The starting design is a 117-residue nanobody (VHH) modelled against the bacterial large ribosomal subunit protein bL21. Nothing here draws on a binding experiment: structures and outcomes alike are predictions. Numbering is sequential along each chain and follows no antibody scheme.

Target sequence: MYIVFEKDGFQYVADKGDVLKLQKIDVPEGEKIIIDKVLLLKDNDNVEIGKPYIEGVKLEAEVVEHGHDPTIIVYKYKRRKNYRRKKGHRQLYTRVKITNVLREE

Starting design: QVQLQESGGGLVEAGGSLRLSCLGSGLNFKYGLMGWFRQAPGKEREFVASINKSGDSTNYADSVKGRFTISRDNAKNTVYLQMSSLKPEDTAVYYCAGVGDDRQLVWGQGTQVTVSS

Structure prediction before any mutation:
């Protein structure tokens, strides 16, 4: 099974049970969220394609962790010789596990 | 990281054919799902076709089944969309999509396909 979904303006591909890094979501670890914009769902031989979103299909996901990436400063040196000072700028993320596909009629 | 470049768009008469190409660049694009989407003016982006990494599983939107064929050549890092029996409603910008970091879709810049009646 694979799923194409949209969250906060970005599109992702996942299987059920996958852990993904999304933009920060203000929900405590261990709690669940609902993703309501599903573009494509393939379940074995059945394919559902949204126009643009599949009506009546949502994803349930569990918040696994919150964190931040260090910002990597890319220096464009033409004559670099010396140690660079590196200052990280935090980019906040939330890892979620896709736990269930929810169907409503 | 995957970077995608589409080519092969253009103006074609109804009933005609075009072949779109999507060249991937980056460390390792040949894993995971690849596909084509399209966006007509004033409409939202819609799915057209997808192909798995081995090329043996494909999916198509109902509106293009039987007319479009997706394929890939992993040795050339290229995905193709063969379009035939084109209709004016196929007019859109066609985007190649691939799976990048953290399973986020990566898009090319798009190639315009215009089908005249």
């Amino acid at each position: 099974m694979y799923i194409v979904f949209e969250k906060d303006g970005f599109q992702y591909v996942a299987d059920k049970g996958d852990v993904l890094k999304l933009q920060k979501i203000d929900v405590p670890e261990g709690e669940k969220i609902i993703i309501d914009k599903v573009l494509l769902l393939k379940d074995n031989d059945n394919v559902e394609i949204g126009k643009p979103y599949i009506e009546g299909v949502k994803l349930e996901a569990e918040v696994v962790e919150h964190g931040h990436d260090p910002t990597i400063i890319v220096y464009k040196y033409k004559r670099r010789k010396n140690y660079r000072r590196k200052k990280g700028h935090r980019q906040l993320y939330t890892r979620v596990k896709i736990t269930n596909v929810l169907r409503e009629e | 990281q995957v970077q995608l470049q589409e080519s092969g768009g253009g103006l074609v008469e109804a009933g005609g054919s075009l072949r779109l190409s999507c060249l991937g660049s980056g460390l390792n694009f040949k894993y995971g799902l690849m596909g084509w989407f399209r966006q007509a003016p004033g409409k939202e982006r819609e799915f057209v076709a997808s192909i798995n990494k081995s090329g043996d599983s494909t999916n198509y939107a109902d509106s293009v089944k039987g007319r479009f064929t997706i394929s890939r050549d992993n040795a050339k890092n290229t995905v193709y969309l063969q379009m035939s029996s084109l209709k004016p409603e196929d007019t859109a910008v066609y985007y190649c999509a691939g799976v990048g970091d953290d399973r986020q879709l990566v898009w090319g810049q798009g190639t315009q396909v215009t089908v005249s009646s």

The nanobody sits mainly on the target's strands. In CDR3, R103 and L105 make backbone-to-backbone hydrogen bonds with the target's V13 and Q11, much like an added strand. R103 and D102 form salt bridges with the target's D18 and K21, while Q104 lies against its F10 and Y12. L33 in CDR1 covers the target's Y2 and V13. From CDR2, S50 and N59 hydrogen-bond to the target's Y2, and S57 to its K42. The framework joins in through E44, F47 and W107.

This design is the first template. Each variant is made from the current template and compared with it.

S54N/S57D ranks better and becomes the template. Binder position 54 has no lasting contact with the target as either serine or asparagine. At 57, the hydrogen bond to the target's K42 becomes a salt bridge. Pairing the lysine with a negative charge is the likelier source of the gain, although the two replacements arrive together.

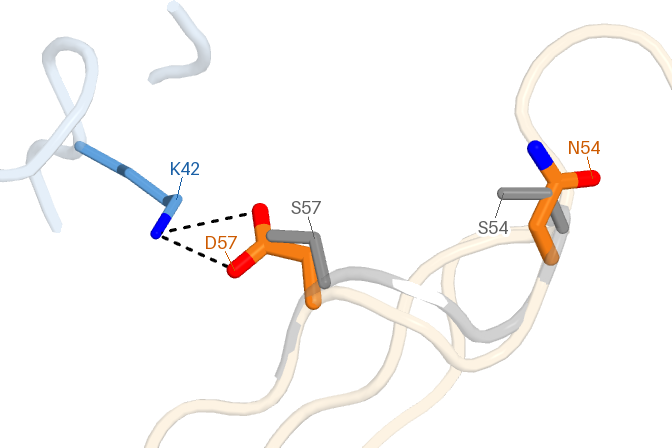
S57D and S54N with the target's K42, showing old side chains in gray, new ones in orange and target residues in blue. Each close-up shows one of several predicted models, with close polar atoms joined by dashes; the text counts only contacts that most of the models share.

D57V/L105G ranks far worse, and no reliable pose emerges. Valine cannot keep the salt bridge to the target's K42, and glycine removes the side chain that lay against its Q11 and V13 while making CDR3 more flexible. Either change could be responsible.

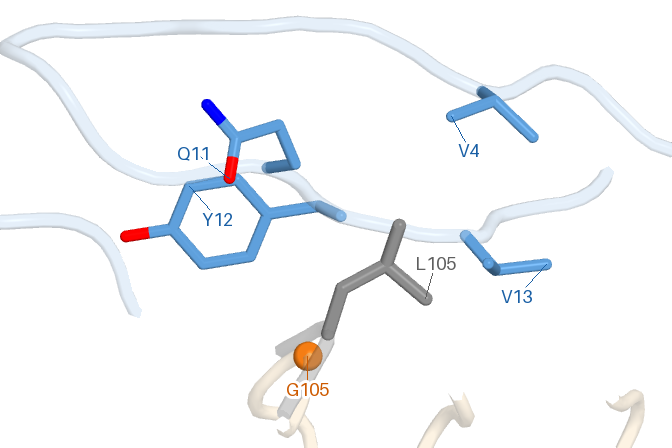
L105G, laid onto the template's pose, with the target's V4, Q11, Y12 and V13.

L105F also ranks far worse, with no dependable placement on the target. Phenylalanine is still hydrophobic, so that property is evidently not enough. Its rigid ring may fit poorly against the target's Q11 and V13, disturbing the backbone bond that leucine makes to Q11.

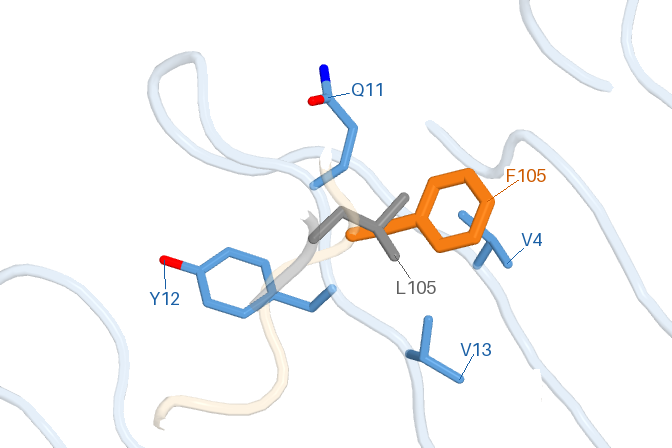
L105F beside the target's V4, Q11, Y12 and V13.

With Y31H/L105R, the design ranks far worse and its position is uncertain. Y31 in CDR1 has no steady target contact in this template, whereas arginine would bring a charge to where leucine meets the target's V13. Given the result with phenylalanine, position 105 is the stronger suspect.

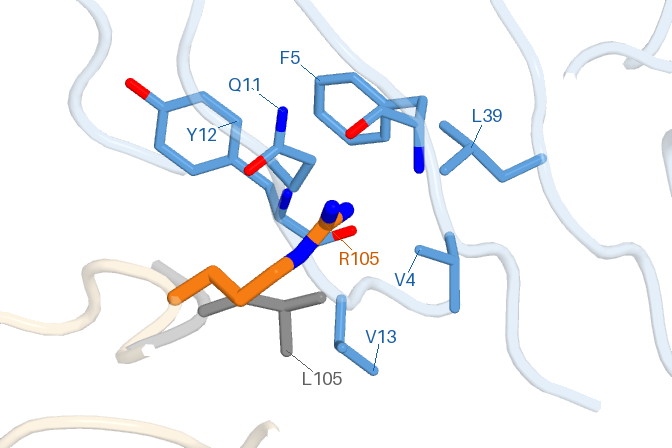
L105R, overlaid on the template's pose, near the target's V4, Q11, Y12 and V13.

L33V/N59D ranks far worse, again without a trustworthy pose. Valine shortens the side chain that covers the target's Y2 and V13. In this template N59 hydrogen-bonds to the target's K42 and rests on its V47, so aspartate would place a second acid beside D57 and against a nonpolar residue. The two effects cannot be separated.

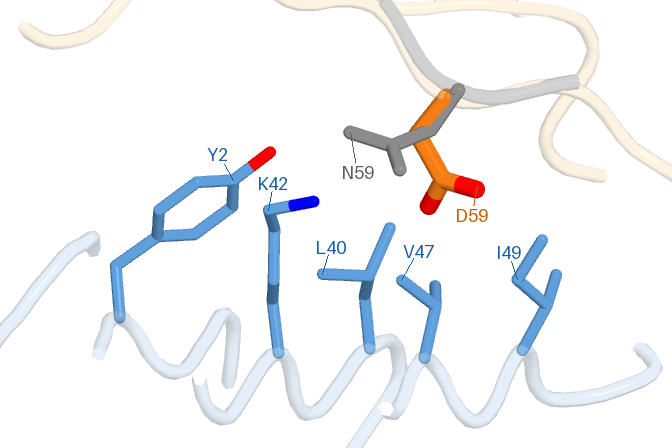
N59D, laid onto the template's pose, among the target's Y2, L40, K42, V47 and I49.

L33I/D102S ranks far worse and yields no convincing complex. Isoleucine matches leucine in size but branches closer to the backbone, which may spoil the fit on the target's Y2 and V13. Serine gives up the salt bridge to the target's K21, an equally possible cause.

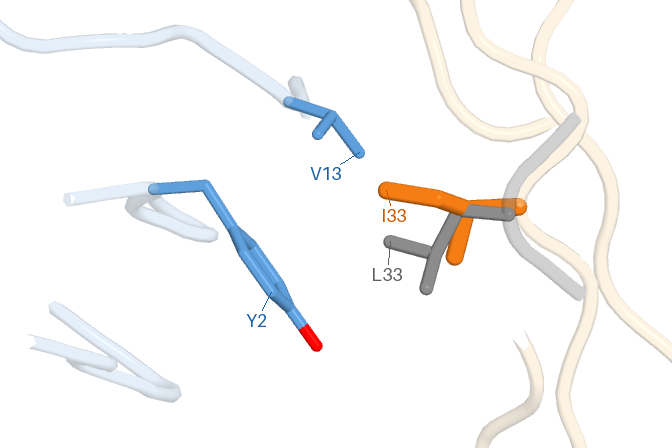
L33I next to the target's Y2 and V13.

R103Y ranks worse. Tyrosine keeps the backbone bond to the target's V13 and the contact with its L20, but loses the salt bridge to D18 and the packing on V13 and D18. The binder's L105 also slips off V13. CDR1 picks up contacts, with K30 pairing with the target's D18 and Y31 reaching its A14 and D15, but these apparently do not replace what arginine supplies.

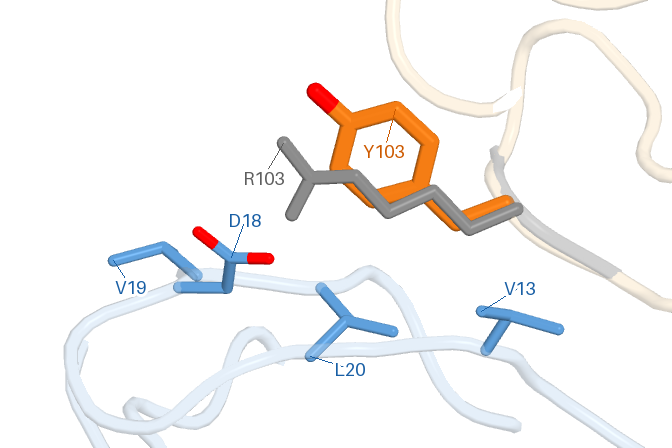
R103Y with the target's V13, D18, V19 and L20.

The single replacement N59S ranks worse. Serine still hydrogen-bonds to the target's K42 but no longer lies against its V47. This suggests that the position needs some reach as well as a polar group.

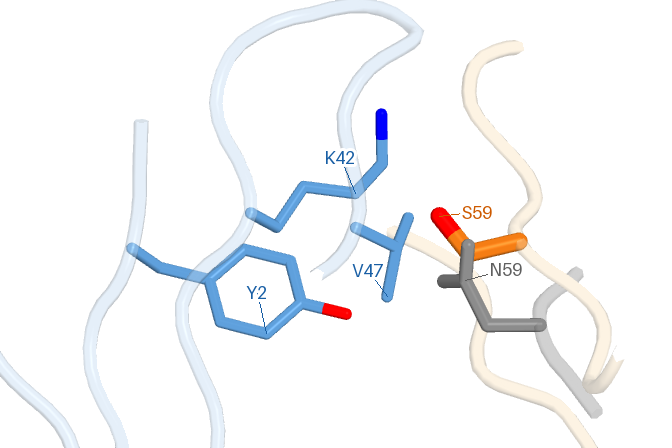
N59S beside the target's Y2, K42 and V47.

L33A ranks far worse, leaving no reliable pose. A methyl group probably cannot fill the space that leucine occupies against the target's Y2 and V13. Shortening this residue is enough to cause a large drop, which makes the earlier valine and isoleucine plausible contributors to theirs.

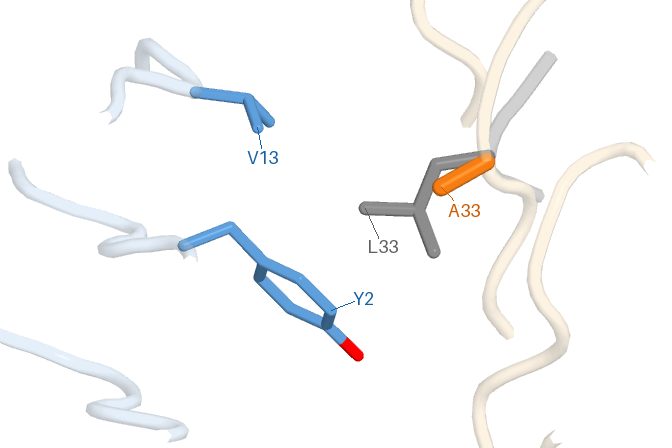
L33A, superimposed on the template's pose, with the target's Y2 and V13.

S50N ranks better and is carried forward as the template. Both serine and asparagine hydrogen-bond to the target's Y2, so no new contact accounts for the gain. The longer amide may meet the tyrosine at a more favorable distance or angle.

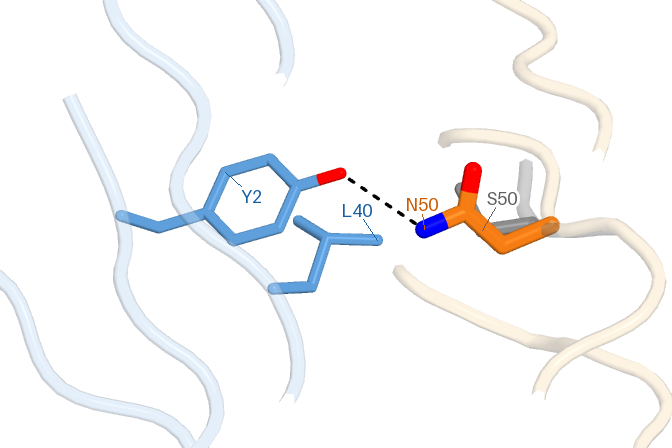
S50N near the target's Y2 and L40.

N28D/K30D ranks better, and the template takes on both replacements. Neither CDR1 position holds a steady contact with the target before or after, and the only other change is that L33 loses its packing on the target's V13. The contacts do not explain this result. The added negative charge might act at a distance or alter the loop's shape.

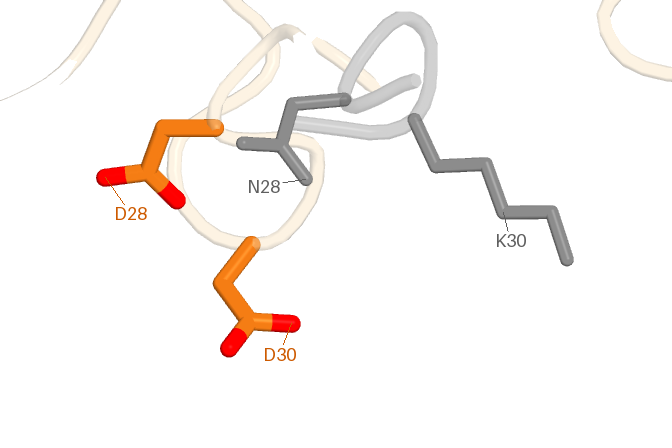
N28D and K30D, with no target residue close enough to be drawn.

D57Q ranks far worse. The salt bridge to the target's K42 gives way to a glancing contact from the neutral glutamine. N59 gains a hydrogen bond to the target's Y2 and R103 gains packing on its L20, yet neither appears to make up for the lost charge pair.

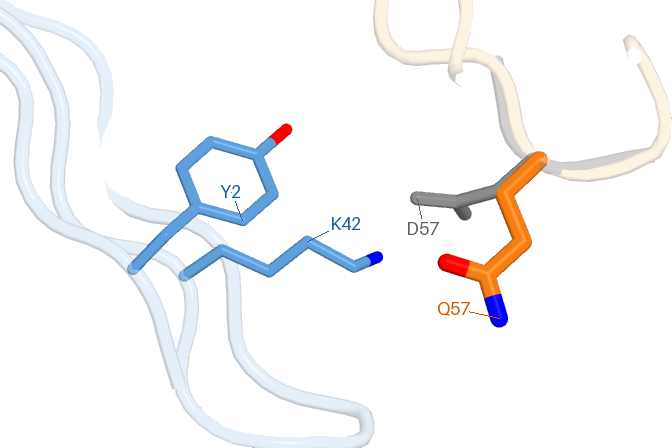
D57Q with the target's Y2 and K42.

With R103W, the variant ranks far worse and cannot be placed with confidence. In the current template, arginine bonds to the backbone of the target's V13, rests on that residue and forms salt bridges with both D15 and D18. Tryptophan, like tyrosine, has no charge to offer these acids, and its bulk may also disrupt the backbone pairing.

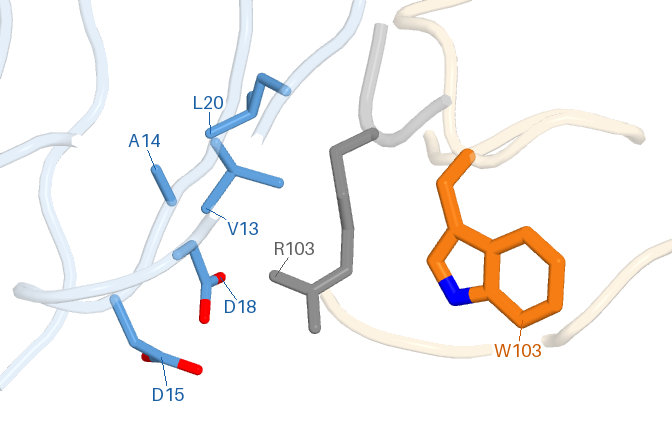
R103W, laid onto the template's pose, with the target's V13, A14, D15, D18 and L20.

D57W likewise ranks far worse, with no dependable pose. It removes the charged partner of the target's K42 and puts a large ring at a polar spot. Lost charge and crowding could both contribute.

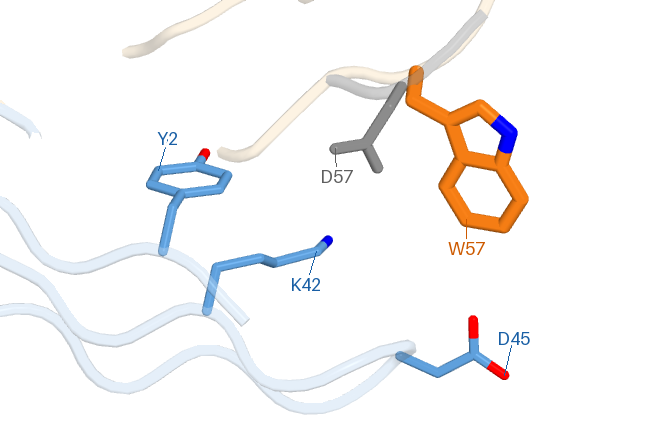
D57W, overlaid on the template's pose, near the target's Y2, K42 and D45.

Y31H/N50V ranks worse. In this template Y31 lies against the target's V13, and histidine does not keep that contact. Valine cannot make the hydrogen bond to the target's Y2 and only grazes Y2 and L40. The binder's R103 also shifts its packing from the target's V13 to L20. Each replacement removes an interaction, so neither can be singled out.

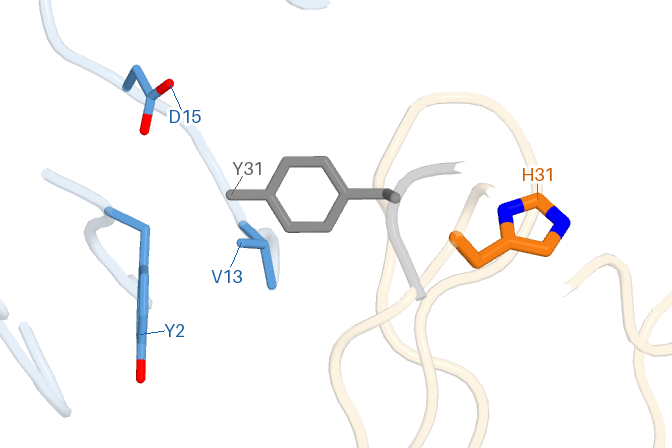
Y31H beside the target's Y2, V13 and D15.

D57S, which restores the starting residue, ranks far worse. Serine hydrogen-bonds to the target's K42, but the salt bridge is gone. N50 also loses its bond to the target's Y2, and N59 loses both its bond and its packing with K42. Aspartate therefore seems to steady the neighboring CDR2 contacts, which supports crediting it for the gain from S54N/S57D.

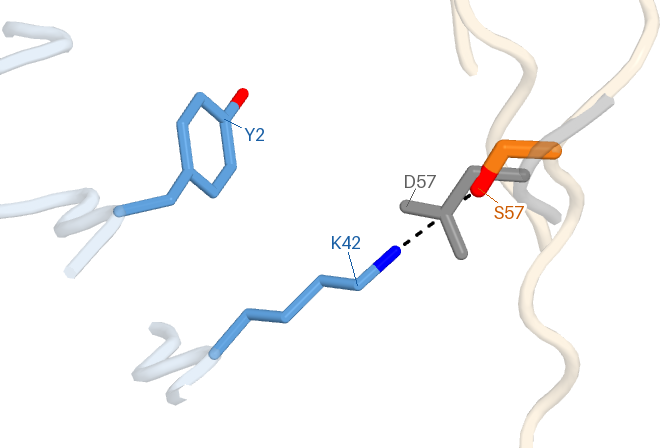
D57S with the target's Y2 and K42.

N50S/D101N ranks worse. Serine retains the hydrogen bond to the target's Y2, and position 101 in CDR3 has no lasting target contact in either form. L33 regains the target's V13, while R103 leaves V13 for L20. The drop agrees with the earlier advantage of asparagine at 50, though removing the charge at 101 may contribute.

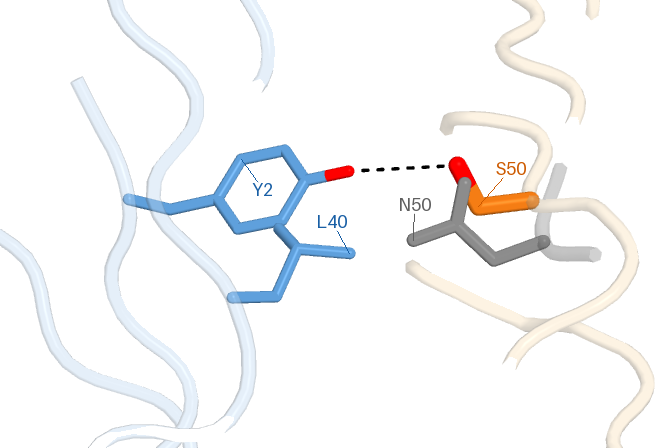
N50S near the target's Y2 and L40.

The best design overall is the template carrying N28D/K30D/S50N/S54N/S57D. It ranks far better than the start, and its interface is predicted with confidence.

Final design: QVQLQESGGGLVEAGGSLRLSCLGSGLDFDYGLMGWFRQAPGKEREFVANINKNGDDTNYADSVKGRFTISRDNAKNTVYLQMSSLKPEDTAVYYCAGVGDDRQLVWGQGTQVTVSS

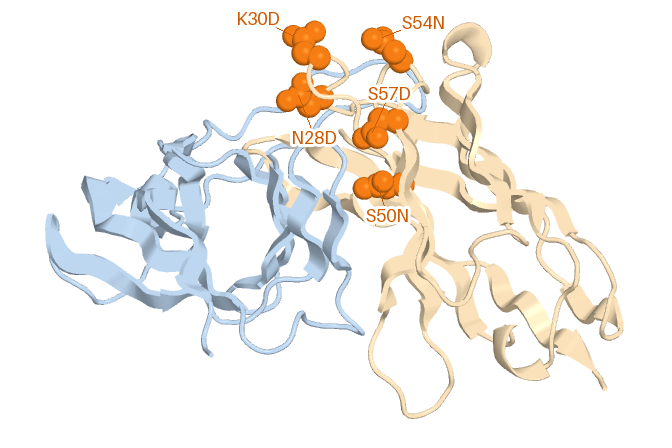
The whole final complex, with the target in pale blue, the binder in pale orange and the side chains that differ from the start as orange spheres.

For this target, the predictions favor a CDR3 that pairs its backbone with the target's Q11 and V13. They favor leucine at binder position 105 to lie along that strand and arginine at 103 to meet the target's D15 and D18. In CDR2, they favor aspartate at 57 opposite the target's K42, flanked by asparagine at 50 for its Y2 and at 59 for its K42 and V47. Leucine at 33 is the preferred cover for the target's Y2.

Evidence is thinner for the binder's Y31, on the target's V13, and D102, opposite its K21, because both are replaced only in combination. The same holds for the acids at 28 and 30 and for N54, which make no steady contact. The binder's E44, F47, V99, Q104 and W107 touch the target throughout the comparison of starting and final designs but are never varied. The predictions argue against neutral residues at 57, aromatic rings at 103 or 105, and shorter side chains at 33, 50 or 59.